The target is the TY-Chap N-terminal domain-containing protein from Actinomycetes.

Target sequence: MSDWNDFAGRLRRDLADLADEDIVVLVYGVGGVQFAQTPRLLLTEAITGPVHAPPVPEQQYAALVALGWSPPDVPHYTNWHLELPWPATSAQYDATTSRFVQTLRDVLNVPSPSDLAIKAWNDNTHKPLDLAIALSISQ

Starting nanobody, numbered sequentially along the chain: QWQLVESGGGLVQAGGSLRLSCTASGFTVSNHYVGWYRQTAGNEREWVAFIDTFGYTYYADSVKGRFTISRDNAKNTVYLQMNSLKPEDTAVYYCAAYDRSRIPRSWGQGTPVTVSS

This is the structural model for those sequences.
């Protein structure tokens, strides 16, 4: 059983359970992934580092496009992005889970879910979230 | 809920500098995209600069190399350092914060900047 498979299962459950204004940020080095639940959509993002610094390496850029990410479009989108309707279908959540895992593991080269840092809160209540993925991260 | 208060505007000679401040309440600036827009009479607001949740900064082409956006998390404040000011930088400057939508969730009331030649 891979630690990424356990993380994926937990992430899938968390995505389906997000409440309005739930925000999750997963950080590795200069980049990571993040997602935010709004009343109408779930915004998902990938961060590869500073957009205005040296260009994202061609191989990394191509990998993100192949995974389905839309590239930054400043000022409208400062990061790689993809939006889901809310509610989303089970297939959409499955695809999003797979995209996040592949982005973290294969594009950003995160060695293990335990190497991530997590910040997660609700933007209306200002309280931290109780997420299943936190168990994969905390070890 | 979310409130933004701009300050630091005023009258300055061309080539001069100003530092604008945007102090937030009701949310944490480091958890959101926060930035600056400006507006001249009869025109739509123009994007100037953003700072993102990772601390990365983004600038409109018209201000690159002259303006610097920064953040002080302890003061919950975002700054815009404006150097080498030109008369065309004359505008009302607005701080804006996003909840990750395409339209900013909250705006300040604006701080006027006048650059005289």
């Amino acid at each position: 059983m891979s630690d990424w498979n356990d993380f994926a299962g937990r992430l899938r459950r968390d995505l389906a359970d997000l409440a309005d204004e739930d925000i999750v940020v997963l950080v590795y080095g200069v980049g990571g992934v993040q997602f935010a639940q709004t009343p109408r959509l779930l915004l998902t993002e990938a961060i590869t580092g500073p957009v205005h610094a040296p260009p994202v390496p061609e191989q990394q850029y191509a990998a993100l496009v192949a995974l389905g990410w839309s590239p930054p479009d400043v000022p409208h989108y400062t990061n790689w992005h993809l939006e889901l309707p809310w509610p989303a279908t089970s297939a959409q959540y499955d695809a999003t889970t797979s995209r996040f895992v592949q982005t973290l593991r294969d594009v950003l080269n995160v060695p293990s879910p335990s190497d991530l840092a997590i910040k997660a809160w609700n933007d209306n209540t200002h309280k931290p979230l109780d997420l299943a993925i936190a168990l994969s991260i905390s070890q | 809920q979310w409130q933004l208060v701009e300050s630091g505007g005023g009258l300055v000679q061309a080539g001069g500098s100003l530092r604008l401040s945007c102090t937030a309440s009701g949310f944490t600036v480091s958890n959101h995209y926060v930035g600056w827009y400006r507006q001249t009479a009869g025109n739509e607001r123009e994007w100037v600069a953003f700072i993102d949740t990772f601390g990365y900064t983004y600038y409109a082409d018209s201000v690159k190399g002259r303006f610097t956006i920064s953040r002080d998390n302890a003061k919950n404040t975002v700054y815009l350092q404006m150097n080498s000011l030109k008369p065309e930088d004359t505008a009302v400057y607005y701080c804006a914060a996003y909840d990750r939508s395409r339209i900013p969730r909250s705006w300040g009331q604006g701080t006027p900047v006048t650059v005289s030649s």

All structures and binding outcomes here are computed predictions, not measurements.

The first variant changes the starting nanobody, the initial parent, by p.Tyr33Val in CDR1 and p.Phe54Leu in CDR2. Tyr33 hydrogen-bonds to target Gln34, Glu45, Thr78 and Asn79, while Phe54 lies against target Val25, Val27, Val30, Gly31 and Ile47. In this binder, the pair reduces predicted binding. No reliable pose emerges, and neither substitution can be blamed individually.

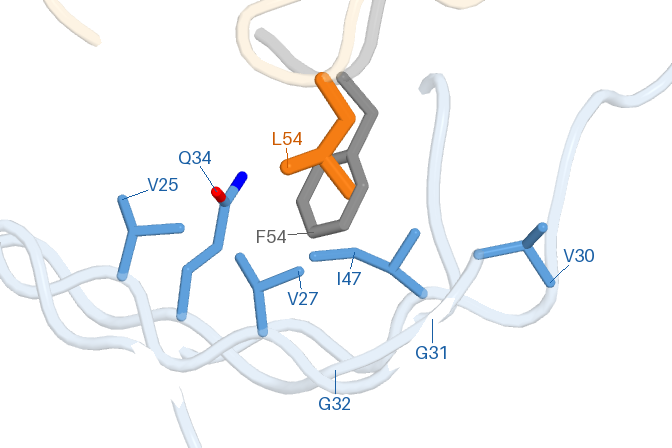
p.Phe54Leu (old side chain gray, new orange) beside target Val25, Val27, Val30 and Ile47 (blue). The close-ups each come from a single predicted structure, whose polar contacts are dashed; the discussion ignores those that don't recur across predictions.

The substitution p.Tyr56Asn replaces a CDR2 ring that rests on target Val30, Ile47, Gly49 and Pro50 and hydrogen-bonds to the Val30 backbone. Afterwards, the binder is predicted to hold the target more loosely than the parent does. Its placement is uncertain, but asparagine is probably too short and polar for this patch.

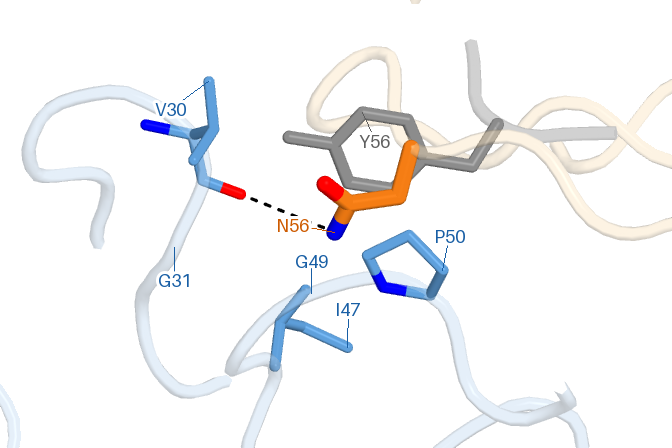
p.Tyr56Asn with target Val30, Ile47 and Pro50.

Also in CDR2, p.Asp52Thr alters a residue that only grazes target Asn79. Predicted affinity falls sharply. The model finds no dependable pose, and so slight a contact does not explain the loss.

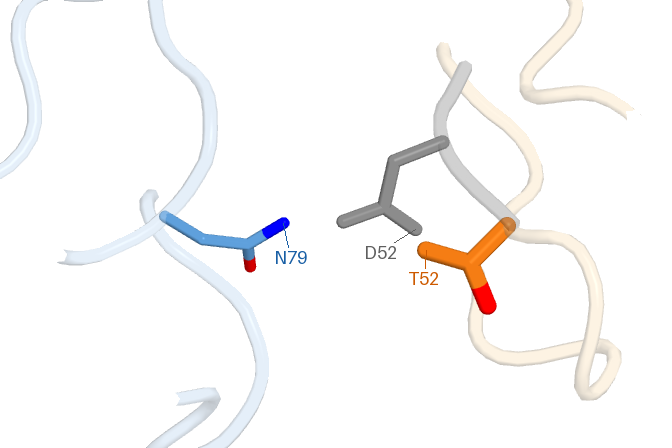
p.Asp52Thr with target Asn79.

The p.Tyr58Asn variant removes a CDR2 ring lying against target Val51, Val74 and Thr78. With it in place, the binder roughly matches the parent in the model. Asn58 keeps only the Val74 contact, suggesting that the others contribute little.

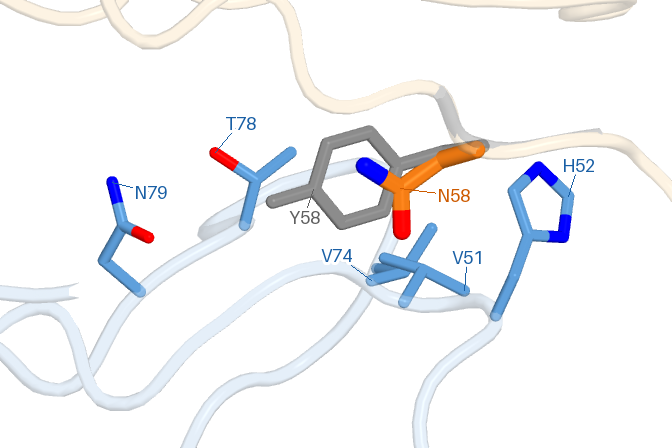
p.Tyr58Asn with target Val51, Val74 and Thr78.

With p.Tyr56Phe, the binder keeps the ring but gives up the hydroxyl that bonds to the target's Val30 backbone. This reduces predicted binding. The hydrogen bond may help seat this parent, though there is no trustworthy pose to confirm it.

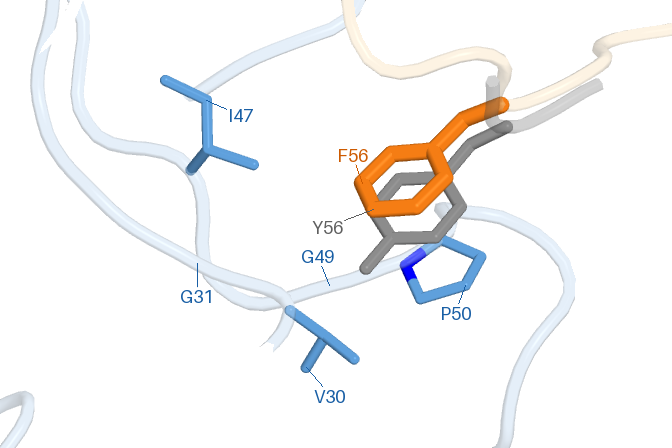
p.Tyr56Phe with target Val30, Ile47 and Pro50.

In CDR3, p.Arg100Trp replaces an arginine that touches target Ala36 and forms a salt bridge with Glu45. After this substitution, the binder is predicted to hold on far more tightly, and it becomes the parent. Trp100 spans target Ile23, Gln34, Ala36 and Trp121. Covering this largely nonpolar strand surface with a broad indole ring apparently outweighs the lost salt bridge.

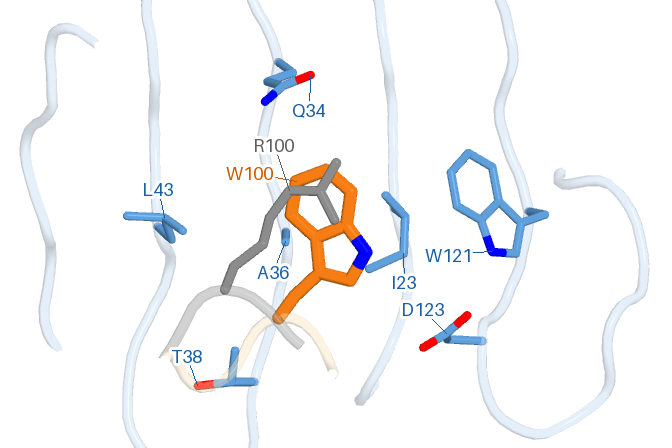
p.Arg100Trp with target Ile23, Gln34, Ala36 and Trp121.

The next variant combines p.Tyr58Asn, at the ring against target Val51, Val74 and Thr78, with p.Trp100Pro, at the indole on the strands. Computed affinity falls steeply. Asn58 touches target Val51, His52 and Val74, while Pro100 retains only Ile23 and Ala36, and several contacts shift elsewhere. Proline is the likelier cause, since p.Tyr58Asn alone is neutral in the earlier parent.

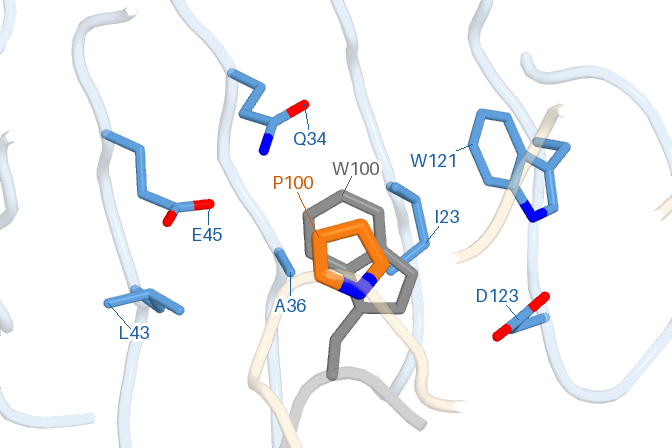
p.Trp100Pro with target Ile23, Gln34, Ala36 and Trp121.

Another pair, p.Phe50Pro and p.Tyr56Phe, removes a CDR2 ring from target Pro75 and the hydroxyl bonded to target Val30. With both in place, the binder about matches the parent in predicted binding. Pro50 makes no lasting contact, while Phe56 still covers target Val30, Gly49 and Pro50. The hydroxyl seems dispensable here, perhaps because Trp100 now anchors the binder, although Pro50 could also compensate.

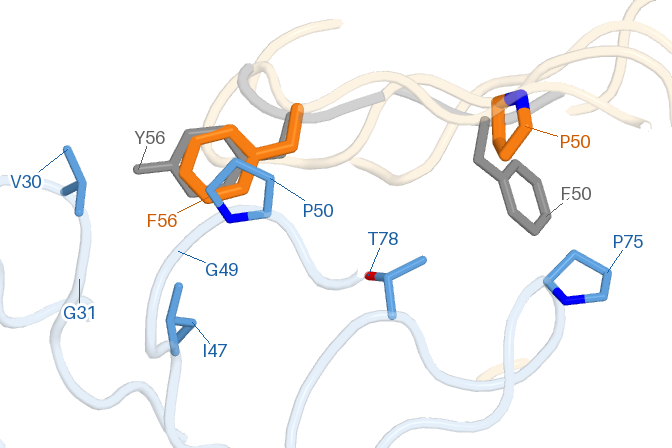
p.Tyr56Phe and p.Phe50Pro with target Val30, Pro50 and Pro75.

The p.Trp100Thr variant puts a small, branched side chain where the indole meets target Ile23, Gln34, Ala36 and Trp121. It greatly reduces modelled binding. Thr100 reaches only Ile23 and Ala36, as proline does, which points to a need for size.

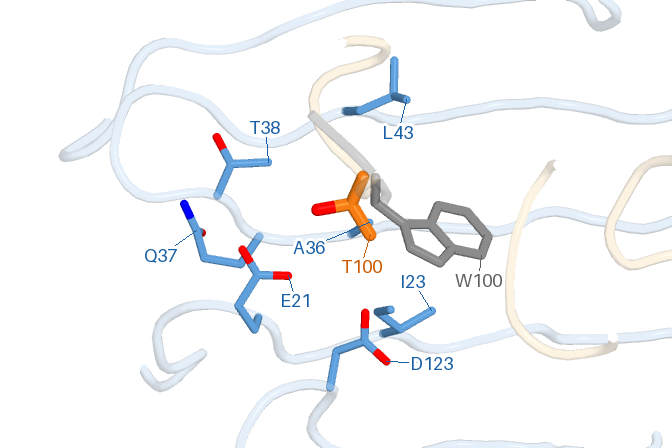
p.Trp100Thr with target Ile23, Ala36 and Thr38.

The substitution p.Tyr56Gly removes the whole side chain lying over target Val30, Ile47, Gly49 and Pro50. The binder is then expected to hold on far more loosely than the parent. No convincing pose results. The ring appears necessary even alongside Trp100, and glycine may also loosen CDR2.

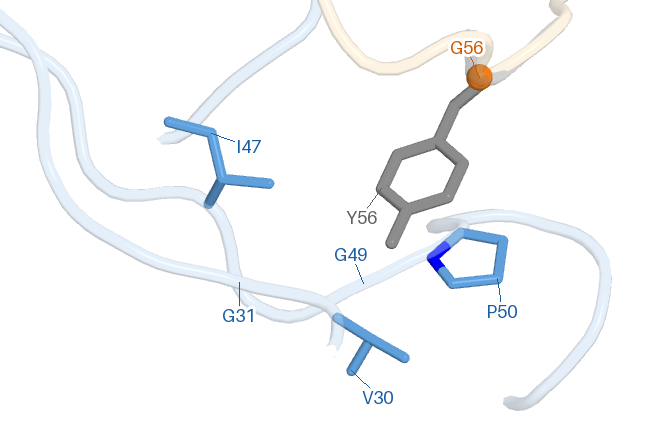
p.Tyr56Gly, laid onto the parent's pose, with target Val30, Ile47 and Pro50.

In CDR1, p.Asn31Arg changes a residue that hydrogen-bonds to target Lys119 and leans on Trp121. Predicted affinity stays about where it was. Arg31 keeps the Trp121 contact without the hydrogen bond, so that bond probably matters little.

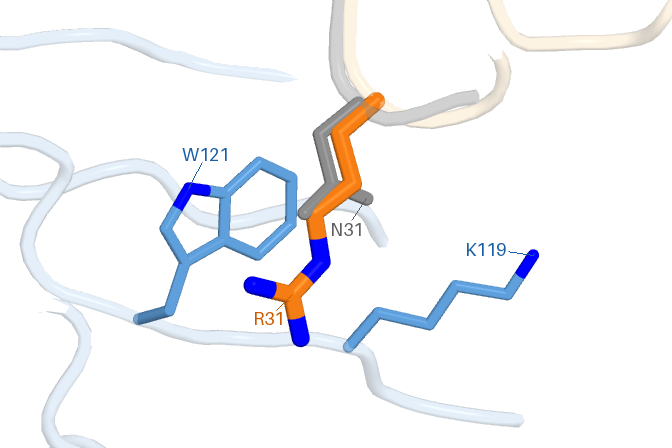
p.Asn31Arg with target Lys119 and Trp121.

The following variant carries p.Gly26Ala, at a CDR1 residue brushing target His126, and p.Phe50Leu, at the ring on target Pro75. With these in place, the binder outperforms the parent in the model, and both are carried forward. Ala26 has no persistent contact, Leu50 only skims target Pro75 and Thr78, and binder Thr53 loses its hydrogen bond to target Gln34. These contacts do not explain the gain, and neither substitution can be credited alone.

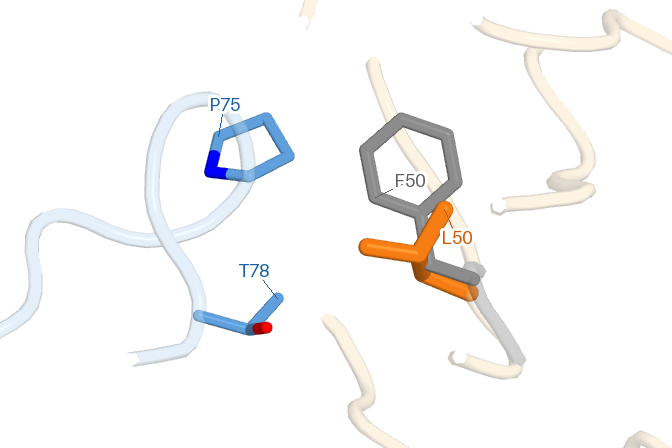
p.Phe50Leu with target Pro75 and Thr78.

On this parent, p.Trp100Pro alone replaces the indole against target Ile23, Gln34, Ala36 and Trp121. It strongly reduces predicted binding. Pro100 misses Gln34 and Trp121, and new salt bridges from binder Arg105 to target Glu21 and Asp123 evidently cannot make up the difference.

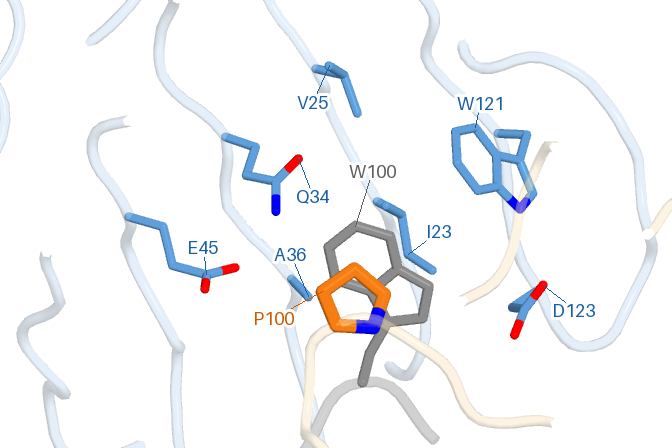
p.Trp100Pro with target Ile23, Ala36, Trp121 and Asp123.

The p.Asn31Gln variant lengthens the amide that meets target Lys119 and Trp121. The binder is predicted to hold on about as tightly as the parent. Like arginine, Gln31 keeps only the Trp121 contact, again suggesting a tolerant position.

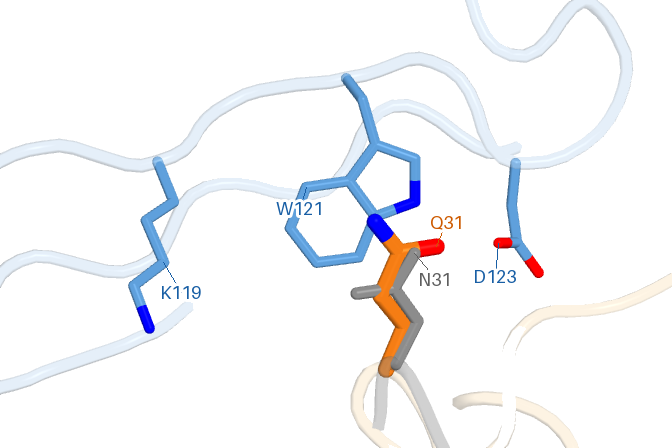
p.Asn31Gln with target Lys119 and Trp121.

Together, p.Asn31Glu and p.Trp100Met change two binder residues that both rest on target Trp121. Computed affinity falls a long way. Glu31 keeps that contact and forms a salt bridge with target Lys119, but sits near the like-charged Asp123. Met100 touches target Ile23, Gln34 and Ala36 but misses Trp121. Loss of the indole fits the other results at position 100, though charge repulsion may contribute.

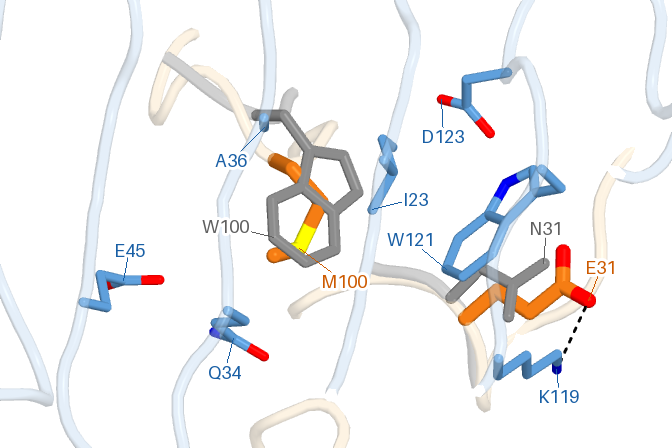
p.Trp100Met and p.Asn31Glu with target Ile23, Lys119, Trp121 and Asp123.

On its own, p.Tyr33Val replaces a tyrosine that now hydrogen-bonds to target Thr78 and Asn79 and lies against Thr78. With valine in place, the binder outperforms the parent in predicted binding and succeeds it. Val33 hardly reaches Thr78, but binder Tyr98 gains a hydrogen bond to the target's Pro75 backbone, so the smaller residue may let CDR3 settle. This casts suspicion on p.Phe54Leu in the first variant, although the parents differ.

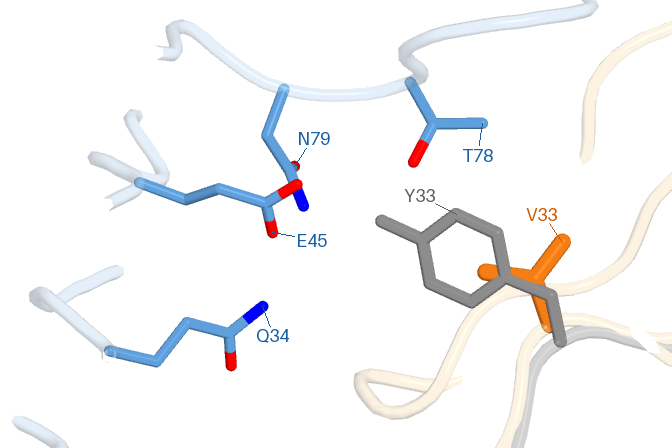
p.Tyr33Val with target Gln34, Glu45, Thr78 and Asn79.

In CDR3, p.Ser101Thr adds a methyl group to a residue in glancing contact with target Thr38. It does not appreciably alter predicted binding. Thr101 now sits against Thr38, and binder Arg102 gains packing and a backbone hydrogen bond with target His76, but these contacts seem to add little.

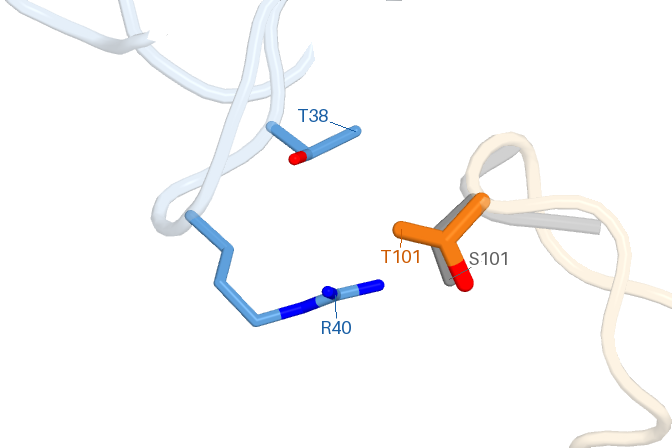
p.Ser101Thr with target Thr38 and Arg40.

In the Val33 parent, p.Trp100Pro again takes the indole off target Ile23, Gln34, Ala36 and Trp121. The binder is predicted to hold on far more loosely. Pro100 keeps just Ile23 and Ala36, so the need for broad coverage appears to persist.

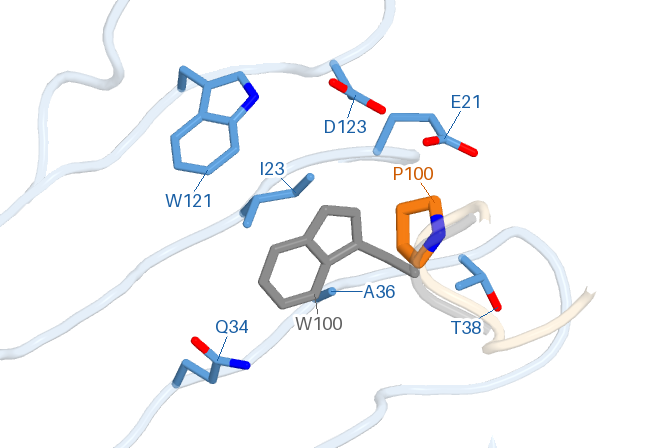
p.Trp100Pro with target Ile23, Gln34, Ala36 and Trp121.

The best design overall carries p.Gly26Ala, p.Tyr33Val, p.Phe50Leu and p.Arg100Trp. It has a confidently modelled interface and is predicted to bind far better than the starting nanobody.

Final sequence: QWQLVESGGGLVQAGGSLRLSCTASAFTVSNHVVGWYRQTAGNEREWVALIDTFGYTYYADSVKGRFTISRDNAKNTVYLQMNSLKPEDTAVYYCAAYDWSRIPRSWGQGTPVTVSS

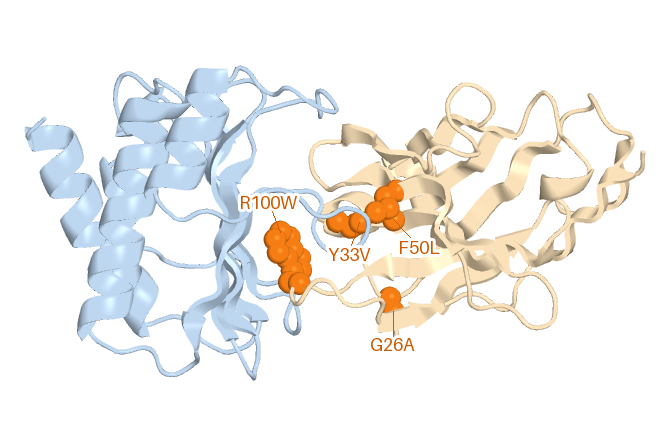
The final complex, with the target pale blue, the binder pale orange and side chains that differ from the start as orange spheres.

Against this target, the predictions favor aromatic side chains on two largely nonpolar patches. Binder Trp100 covers target Ile23, Gln34, Ala36 and Trp121. Binder Phe54 and Tyr56 cover the patch around target Val30 and Ile47, where the Tyr56 ring matters more consistently than its hydroxyl; Phe54 is never tested alone. Around these, binder Trp47, Leu50, Tyr58 and Tyr98 meet the target loop from Val74 to Thr78, binder His32 hydrogen-bonds to target Asp123, and binder Arg102 pairs with target Glu45.

Within the binder, the predictions also favor valine over tyrosine at position 33 in the later parent, and Ala26 together with Leu50. They tolerate arginine or glutamine at 31, asparagine at 58 and threonine at 101. They disfavor smaller or nonaromatic residues at 100, loss of the ring at 56, and threonine in place of Asp52. Added salt bridges do not rescue predicted binding in the variants that give up Trp100.